Side-chain swaps in a nanobody against antibiotic biosynthesis monooxygenase

An arginine stands out at this site on antibiotic biosynthesis monooxygenase from Pseudomonadota, carrying a positive charge on a helix beside a patch of leucine, isoleucine and phenylalanine. The structures and changes in binding described here all come from computation, not measurement.

Target sequence: MYGVMGKMKAQPGKRADLVAILLDATADMPGCRSYIVAEDLNDADAIWITEVWDDEASHKASLTLPDVKAAITKARPLIAGFESQTITRVLGGTGL

Starting nanobody: QVQLQESGGGLVQAGGSLTLSCAVSGLARGPNYKGWFRQAPGKEREFVAAINRFNGSTYYTDSVKGRFTISRDNAKNTVFLQMNSLKPEDTAVYYCAAGIFPELGFYEDGELVDYWGQGTQVTVSS

Numbering runs sequentially along each chain, not by an antibody scheme. The arginine is target R76, which pairs with D114 in the binder's CDR3 loop. That loop also covers target L63, I72, I79 and F82, while CDR1 and CDR2 meet the target strand around E83 and Q85. Each candidate is made from the current lead, initially the starting nanobody, and every swap is in the binder.

Candidate 1. Entry for N32→I/N52→R/F106→R/D114→Y. Predicted verdict: a greatly impaired binder. In the current lead, N32 grazes target F82, N52 hydrogen-bonds to target Q85, F106 covers target L63 and I72, and D114 pairs with target R76. The variant cannot be placed reliably. Putting charge on a hydrophobic patch and removing a salt bridge are both plausible costs, but neither is isolated.

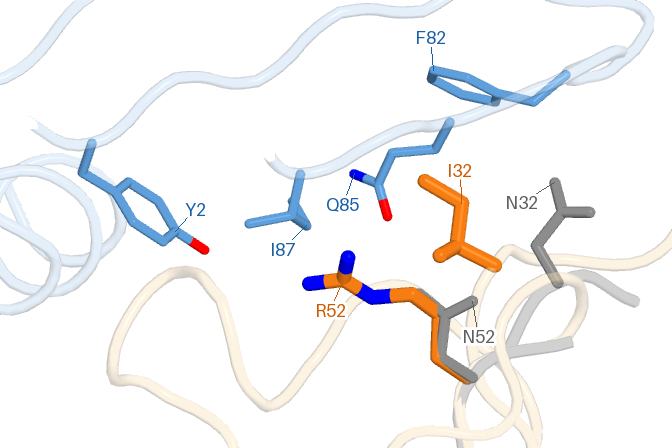
N52→R and N32→I, laid onto the earlier design's pose, with old side chains in gray, new ones in orange and target Y2, F82, Q85 and I87 in blue. In every panel, a dashed line is a polar contact in that particular model; the description keeps to bonds found in a majority of the models.

Candidate 2. Modelled with the target, the D114→L variant is seemingly a far weaker binder. The CDR3 aspartate rests against target R76 and forms a salt bridge with it. Leucine has a similar branched shape but no charge, and the variant finds no dependable pose. The charge pair probably helps anchor the loop.

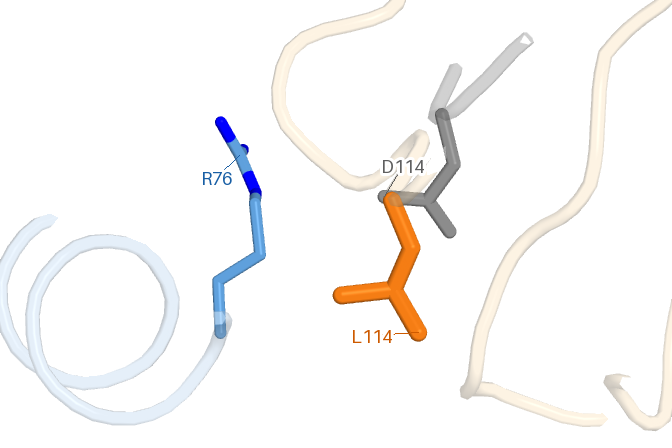
D114→L beside target R76.

Candidate 3. Under F106→L, the interface is expected to weaken. The CDR3 phenylalanine lies across target L63 and I72, both on helices. Leucine is also hydrophobic but smaller, and may not fill that space in this loop, although its placement is too uncertain to confirm this.

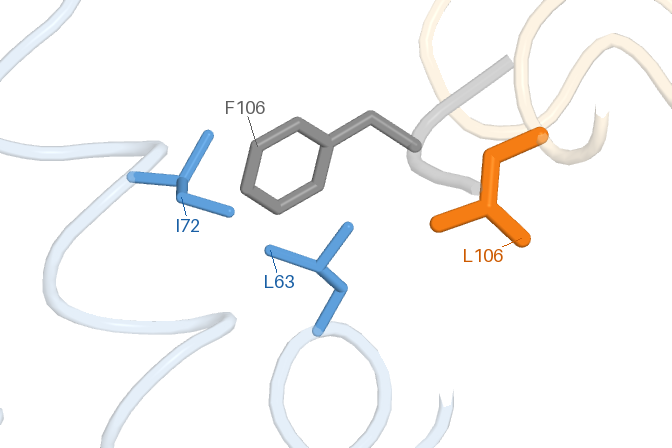
F106→L with target L63 and I72.

Candidate 4. N32→P is assessed, and the computed verdict is detrimental. The CDR1 asparagine only brushes target F82, so there is little direct contact to lose, yet the variant has no trustworthy pose. Proline restricts the backbone and lacks an amide hydrogen, so it may disturb the loop's shape.

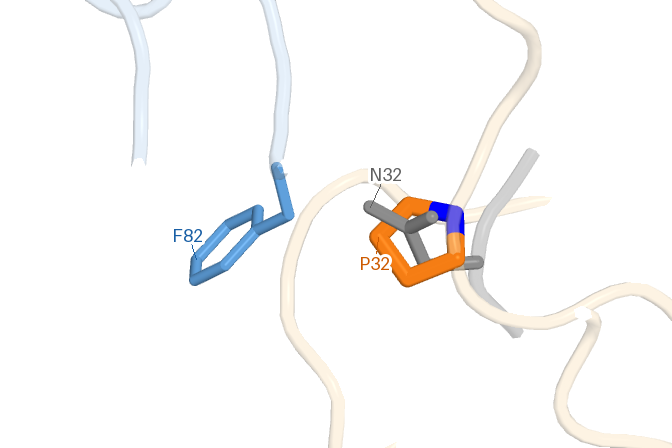
N32→P near target F82.

Candidate 5. The entry for L112→G reads: impaired binder, as predicted by computation. The CDR3 leucine sits against target I72, and with glycine the binding geometry is unresolved. Removing the side chain takes away hydrophobic surface and loosens the backbone, either of which could account for the loss.

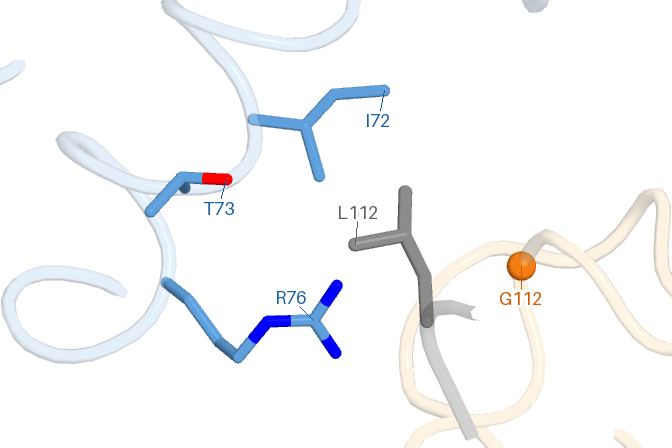
L112→G facing target I72, T73 and R76.

Candidate 6. In the modelled complex, R29→Y seems to bind about as well as the current lead. The CDR1 arginine forms a salt bridge with target E83. Tyrosine instead hydrogen-bonds to target K9 and lies against target K9, A80, G81 and E83. The new contacts apparently just offset the lost charge pair, and the swap is not kept.

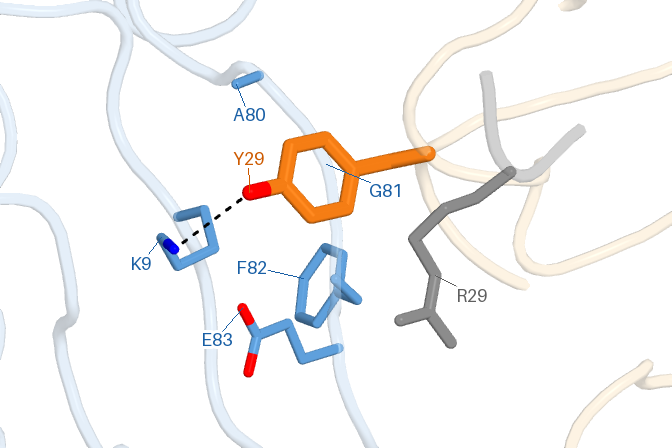
R29→Y among target K9, A80, G81, F82 and E83.

Candidate 7. Under G30→R/N32→S/E103→Y/L112→F, the interface is predicted to become much stronger. In CDR3, E103 touches target L63 and hydrogen-bonds to target Q85, whereas Y103 lies against target H59 and L63 and bonds to target E51. F112 extends the leucine's contact with target I72 to target K69 and R76. In CDR1, R30 gains a faint touch on target A80, and S32 grazes target F82 as the asparagine does.

Elsewhere, binder R29 leaves target E83 for target A80 and the backbone of target R76. The binder's P102 backbone bonds to target Q85, and its D114 loses packing against target R76. Broader coverage by the two aromatic rings is a likely benefit, though this candidate cannot apportion credit. All four swaps are carried into the current lead.

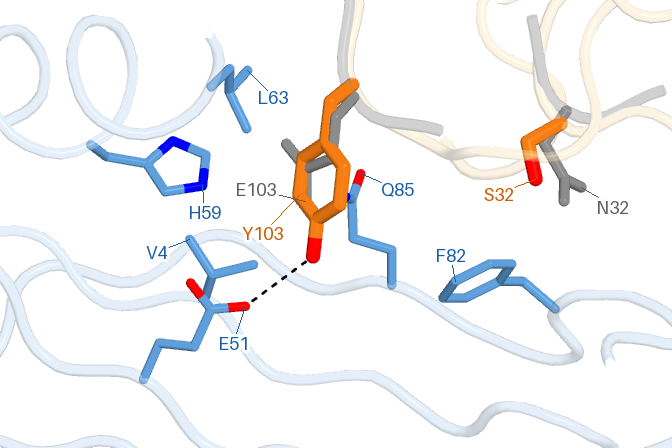
E103→Y and N32→S with target V4, E51, H59, L63, F82 and Q85.

Candidate 8. For V113→Y, the computed verdict is strongly detrimental. The CDR3 valine hydrogen-bonds through its backbone to target R76, while tyrosine makes no lasting target contact. Binder I100 leaves target I79, binder Y103 trades target E51 and H59 for I72, and binder L104 moves onto target V4 and H59. The bulky ring seems to rearrange the loop without adding a contact of its own.

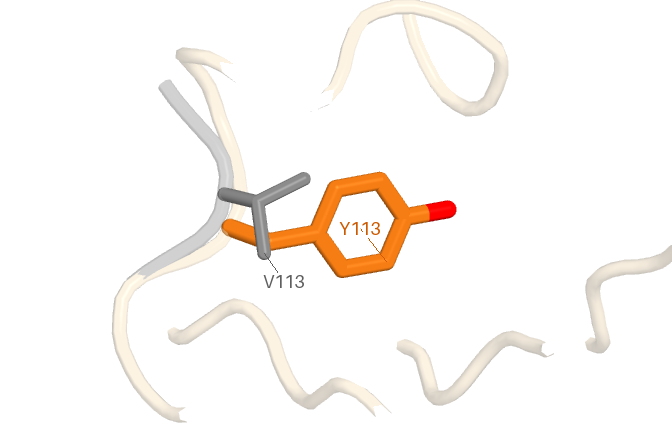
V113→Y, with no target residue close enough to be drawn.

Candidate 9. Entry for R29→V/F54→Q/G105→D/F106→W. Predicted verdict: an impaired binder. V29 keeps contact with target A80 but loses the bond to the backbone of target R76. In CDR2, F54 lies along target F82 through Q85, whereas Q54 offers just a hydrogen bond to the backbone of target F82. D105 meets target K60 where glycine skims target L63, and W106 retains target L63 and I72.

CDR1 gains polar links to target Q11, A80 and E83, while binder P102, Y103 and V113 lose hydrogen bonds. Uncovering the strand may contribute, but the swaps cannot be separated.

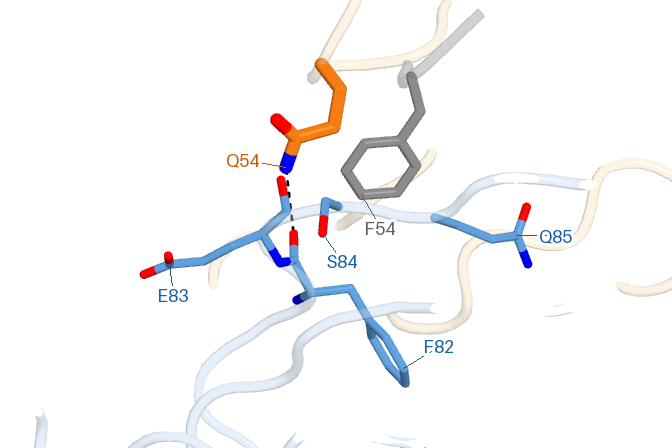
F54→Q along target F82, E83, S84 and Q85.

Candidate 10. Modelled in complex, R29→S/F101→L/Y103→E/E108→A is seemingly a weaker binder. S29 bonds to the target backbone at A80 instead of R76. In CDR3, L101 keeps target I72 and F82 but loses the ring's reach to target R76 and I79. E103 still touches target H59 and L63, bonding to target Q85 in place of E51, and A108 gives up a faint touch on target K60. Binder F106 also slips off target I72. Reduced aromatic packing is a reasonable but unisolated explanation.

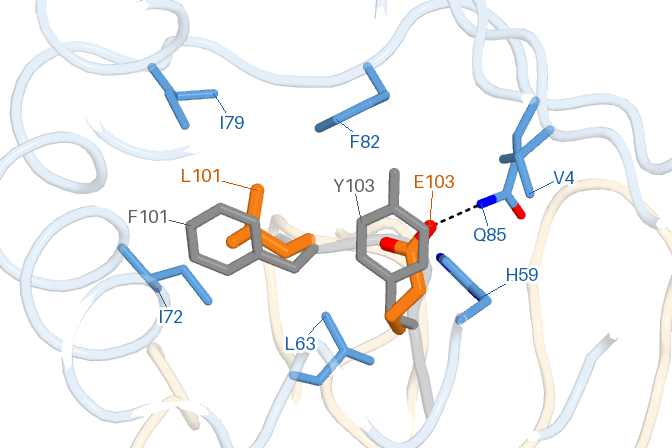
Y103→E and F101→L with target H59, L63, I72, I79, F82 and Q85.

Candidate 11. With S32→P, the modelled interface becomes much weaker. Serine makes only glancing contact with target F82, and the proline variant cannot be positioned with confidence. Proline has now done harm here in two backgrounds, which suggests that CDR1 needs a backbone shape it cannot supply.

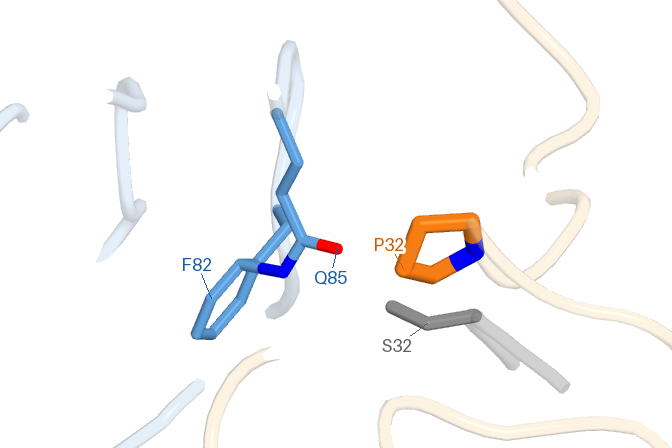
S32→P near target F82 and Q85.

Candidate 12. Y103→F is assessed, and the predicted verdict is essentially inconsequential. Removing the hydroxyl removes the hydrogen bond to target E51, but the ring stays against target H59 and L63 and also meets target V4. The ring therefore appears to matter more than the bond. The current lead keeps tyrosine.

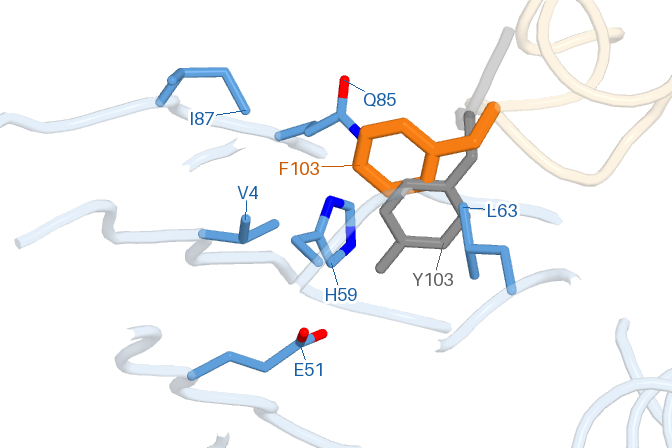
Y103→F with target V4, E51, H59 and L63.

Candidate 13. Entry for F106→L, this time on the current lead from candidate 7. Predicted verdict: an improved binder. Leucine contacts target L63 and I72 just as phenylalanine does, and binder Y103 loses its bond to target E51, so the contacts do not explain the gain. The same swap is harmful in candidate 3. Perhaps the larger rings now at binder positions 103 and 112, which share those hydrophobic partners, favor a smaller neighbor. L106 joins the current lead.

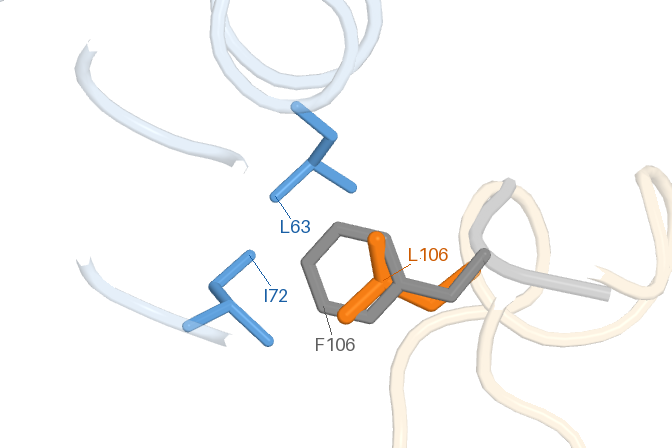
F106→L beside target L63 and I72.

Candidate 14. The modelled F112→L variant looks like a far weaker binder. Phenylalanine spans target K69, I72 and R76, while leucine only skims the last two, and binder E108 loses a salt bridge with target K60. This reversal isolates one swap from candidate 7. The broad ring probably suits a helix face where lysine and arginine offer their hydrocarbon stems beside an isoleucine.

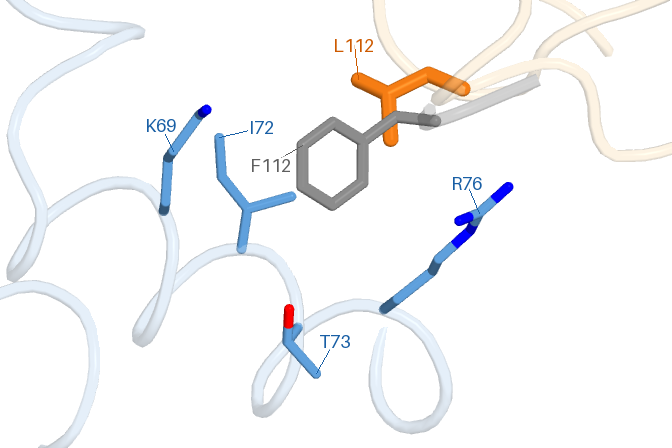
F112→L facing target K69, I72, T73 and R76.

Candidate 15. Under R29→H/F54→Y/F101→D/D114→M, the interface is expected to weaken greatly. In the current lead, R29 meets target R76 and A80, F54 covers the target strand, F101 nestles among target I72, R76, I79 and F82, and D114 pairs with target R76. No reliable pose emerges for the variant. Placing a carboxylate in the hydrophobic patch and losing the salt bridge are likely costs, the latter consistent with candidate 2.

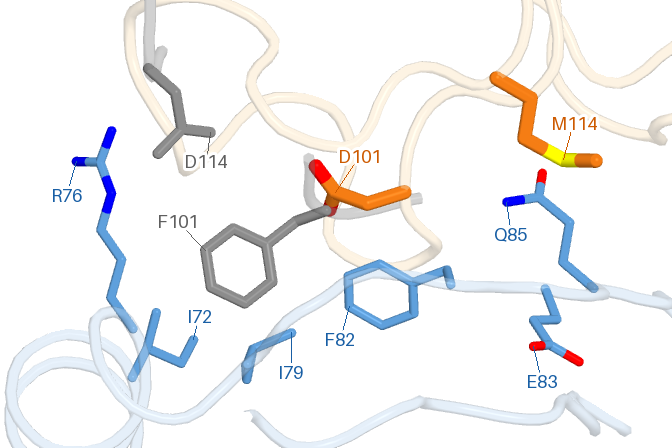
F101→D and D114→M with target I72, R76, I79 and F82.

Candidate 16. For R29→W, the computed verdict is beneficial. Arginine bonds to the backbone of target R76 and rests on target A80, but also brings its positive charge close to that of target R76. Tryptophan touches both only lightly. Binder I100 gains contact with target R76, while binder F112 and V113 lose theirs. Relief of charge repulsion may explain the gain. That would fit the neutral tyrosine swap in candidate 6, where the arginine being replaced has a favorable partner in target E83. W29 is kept.

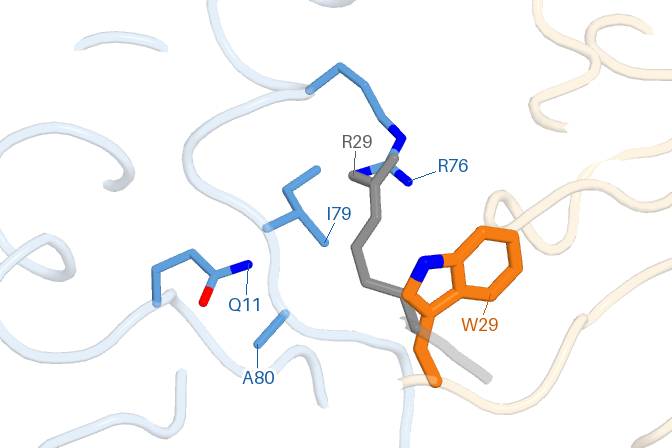
R29→W near target Q11, R76, I79 and A80.

The best design is candidate 16, which carries R29→W/G30→R/N32→S/E103→Y/F106→L/L112→F. It is predicted to bind far better than the starting nanobody, and its interface is modelled with confidence.

Final sequence: QVQLQESGGGLVQAGGSLTLSCAVSGLAWRPSYKGWFRQAPGKEREFVAAINRFNGSTYYTDSVKGRFTISRDNAKNTVFLQMNSLKPEDTAVYYCAAGIFPYLGLYEDGEFVDYWGQGTQVTVSS

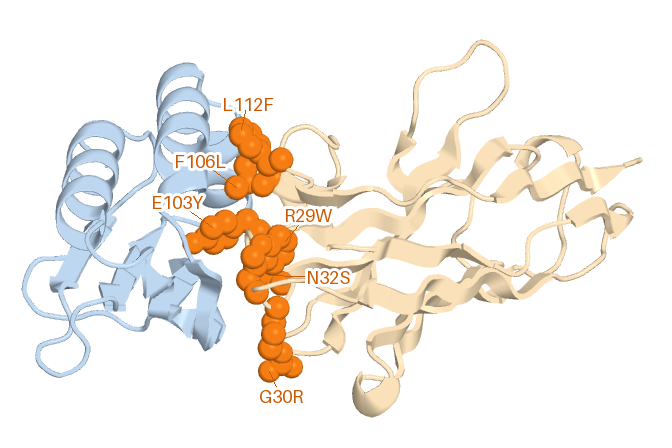
The whole final complex, with the target in pale blue, the binder in pale orange and side chains that differ from the start as orange spheres.

The predictions favor a hydrophobic CDR3 core bordered by acidic side chains. Binder I100 and F101 cover the region around target R76 and F82, an aromatic ring at binder 103 meets target H59 and L63, and phenylalanine at binder 112 lies on target K69 and I72. With those rings present, leucine is preferred at binder 106. Binder F54 and P102 rest on the target strand from F82 to Q85, and binder R53 bonds to its backbone. Around the edge, binder E108, E111 and D114 pair with target K60, K69 and R76 respectively. Single swaps support F112 and D114 most strongly, while F54 and F101 are changed only in combination.

The predictions disfavor proline at binder 32, tyrosine's bulk at 113, a smaller side chain at 112 and loss of the acid at 114. They also suggest keeping charge off the hydrophobic patch, and choosing a neutral aromatic residue at binder 29 when that position lies beside target R76.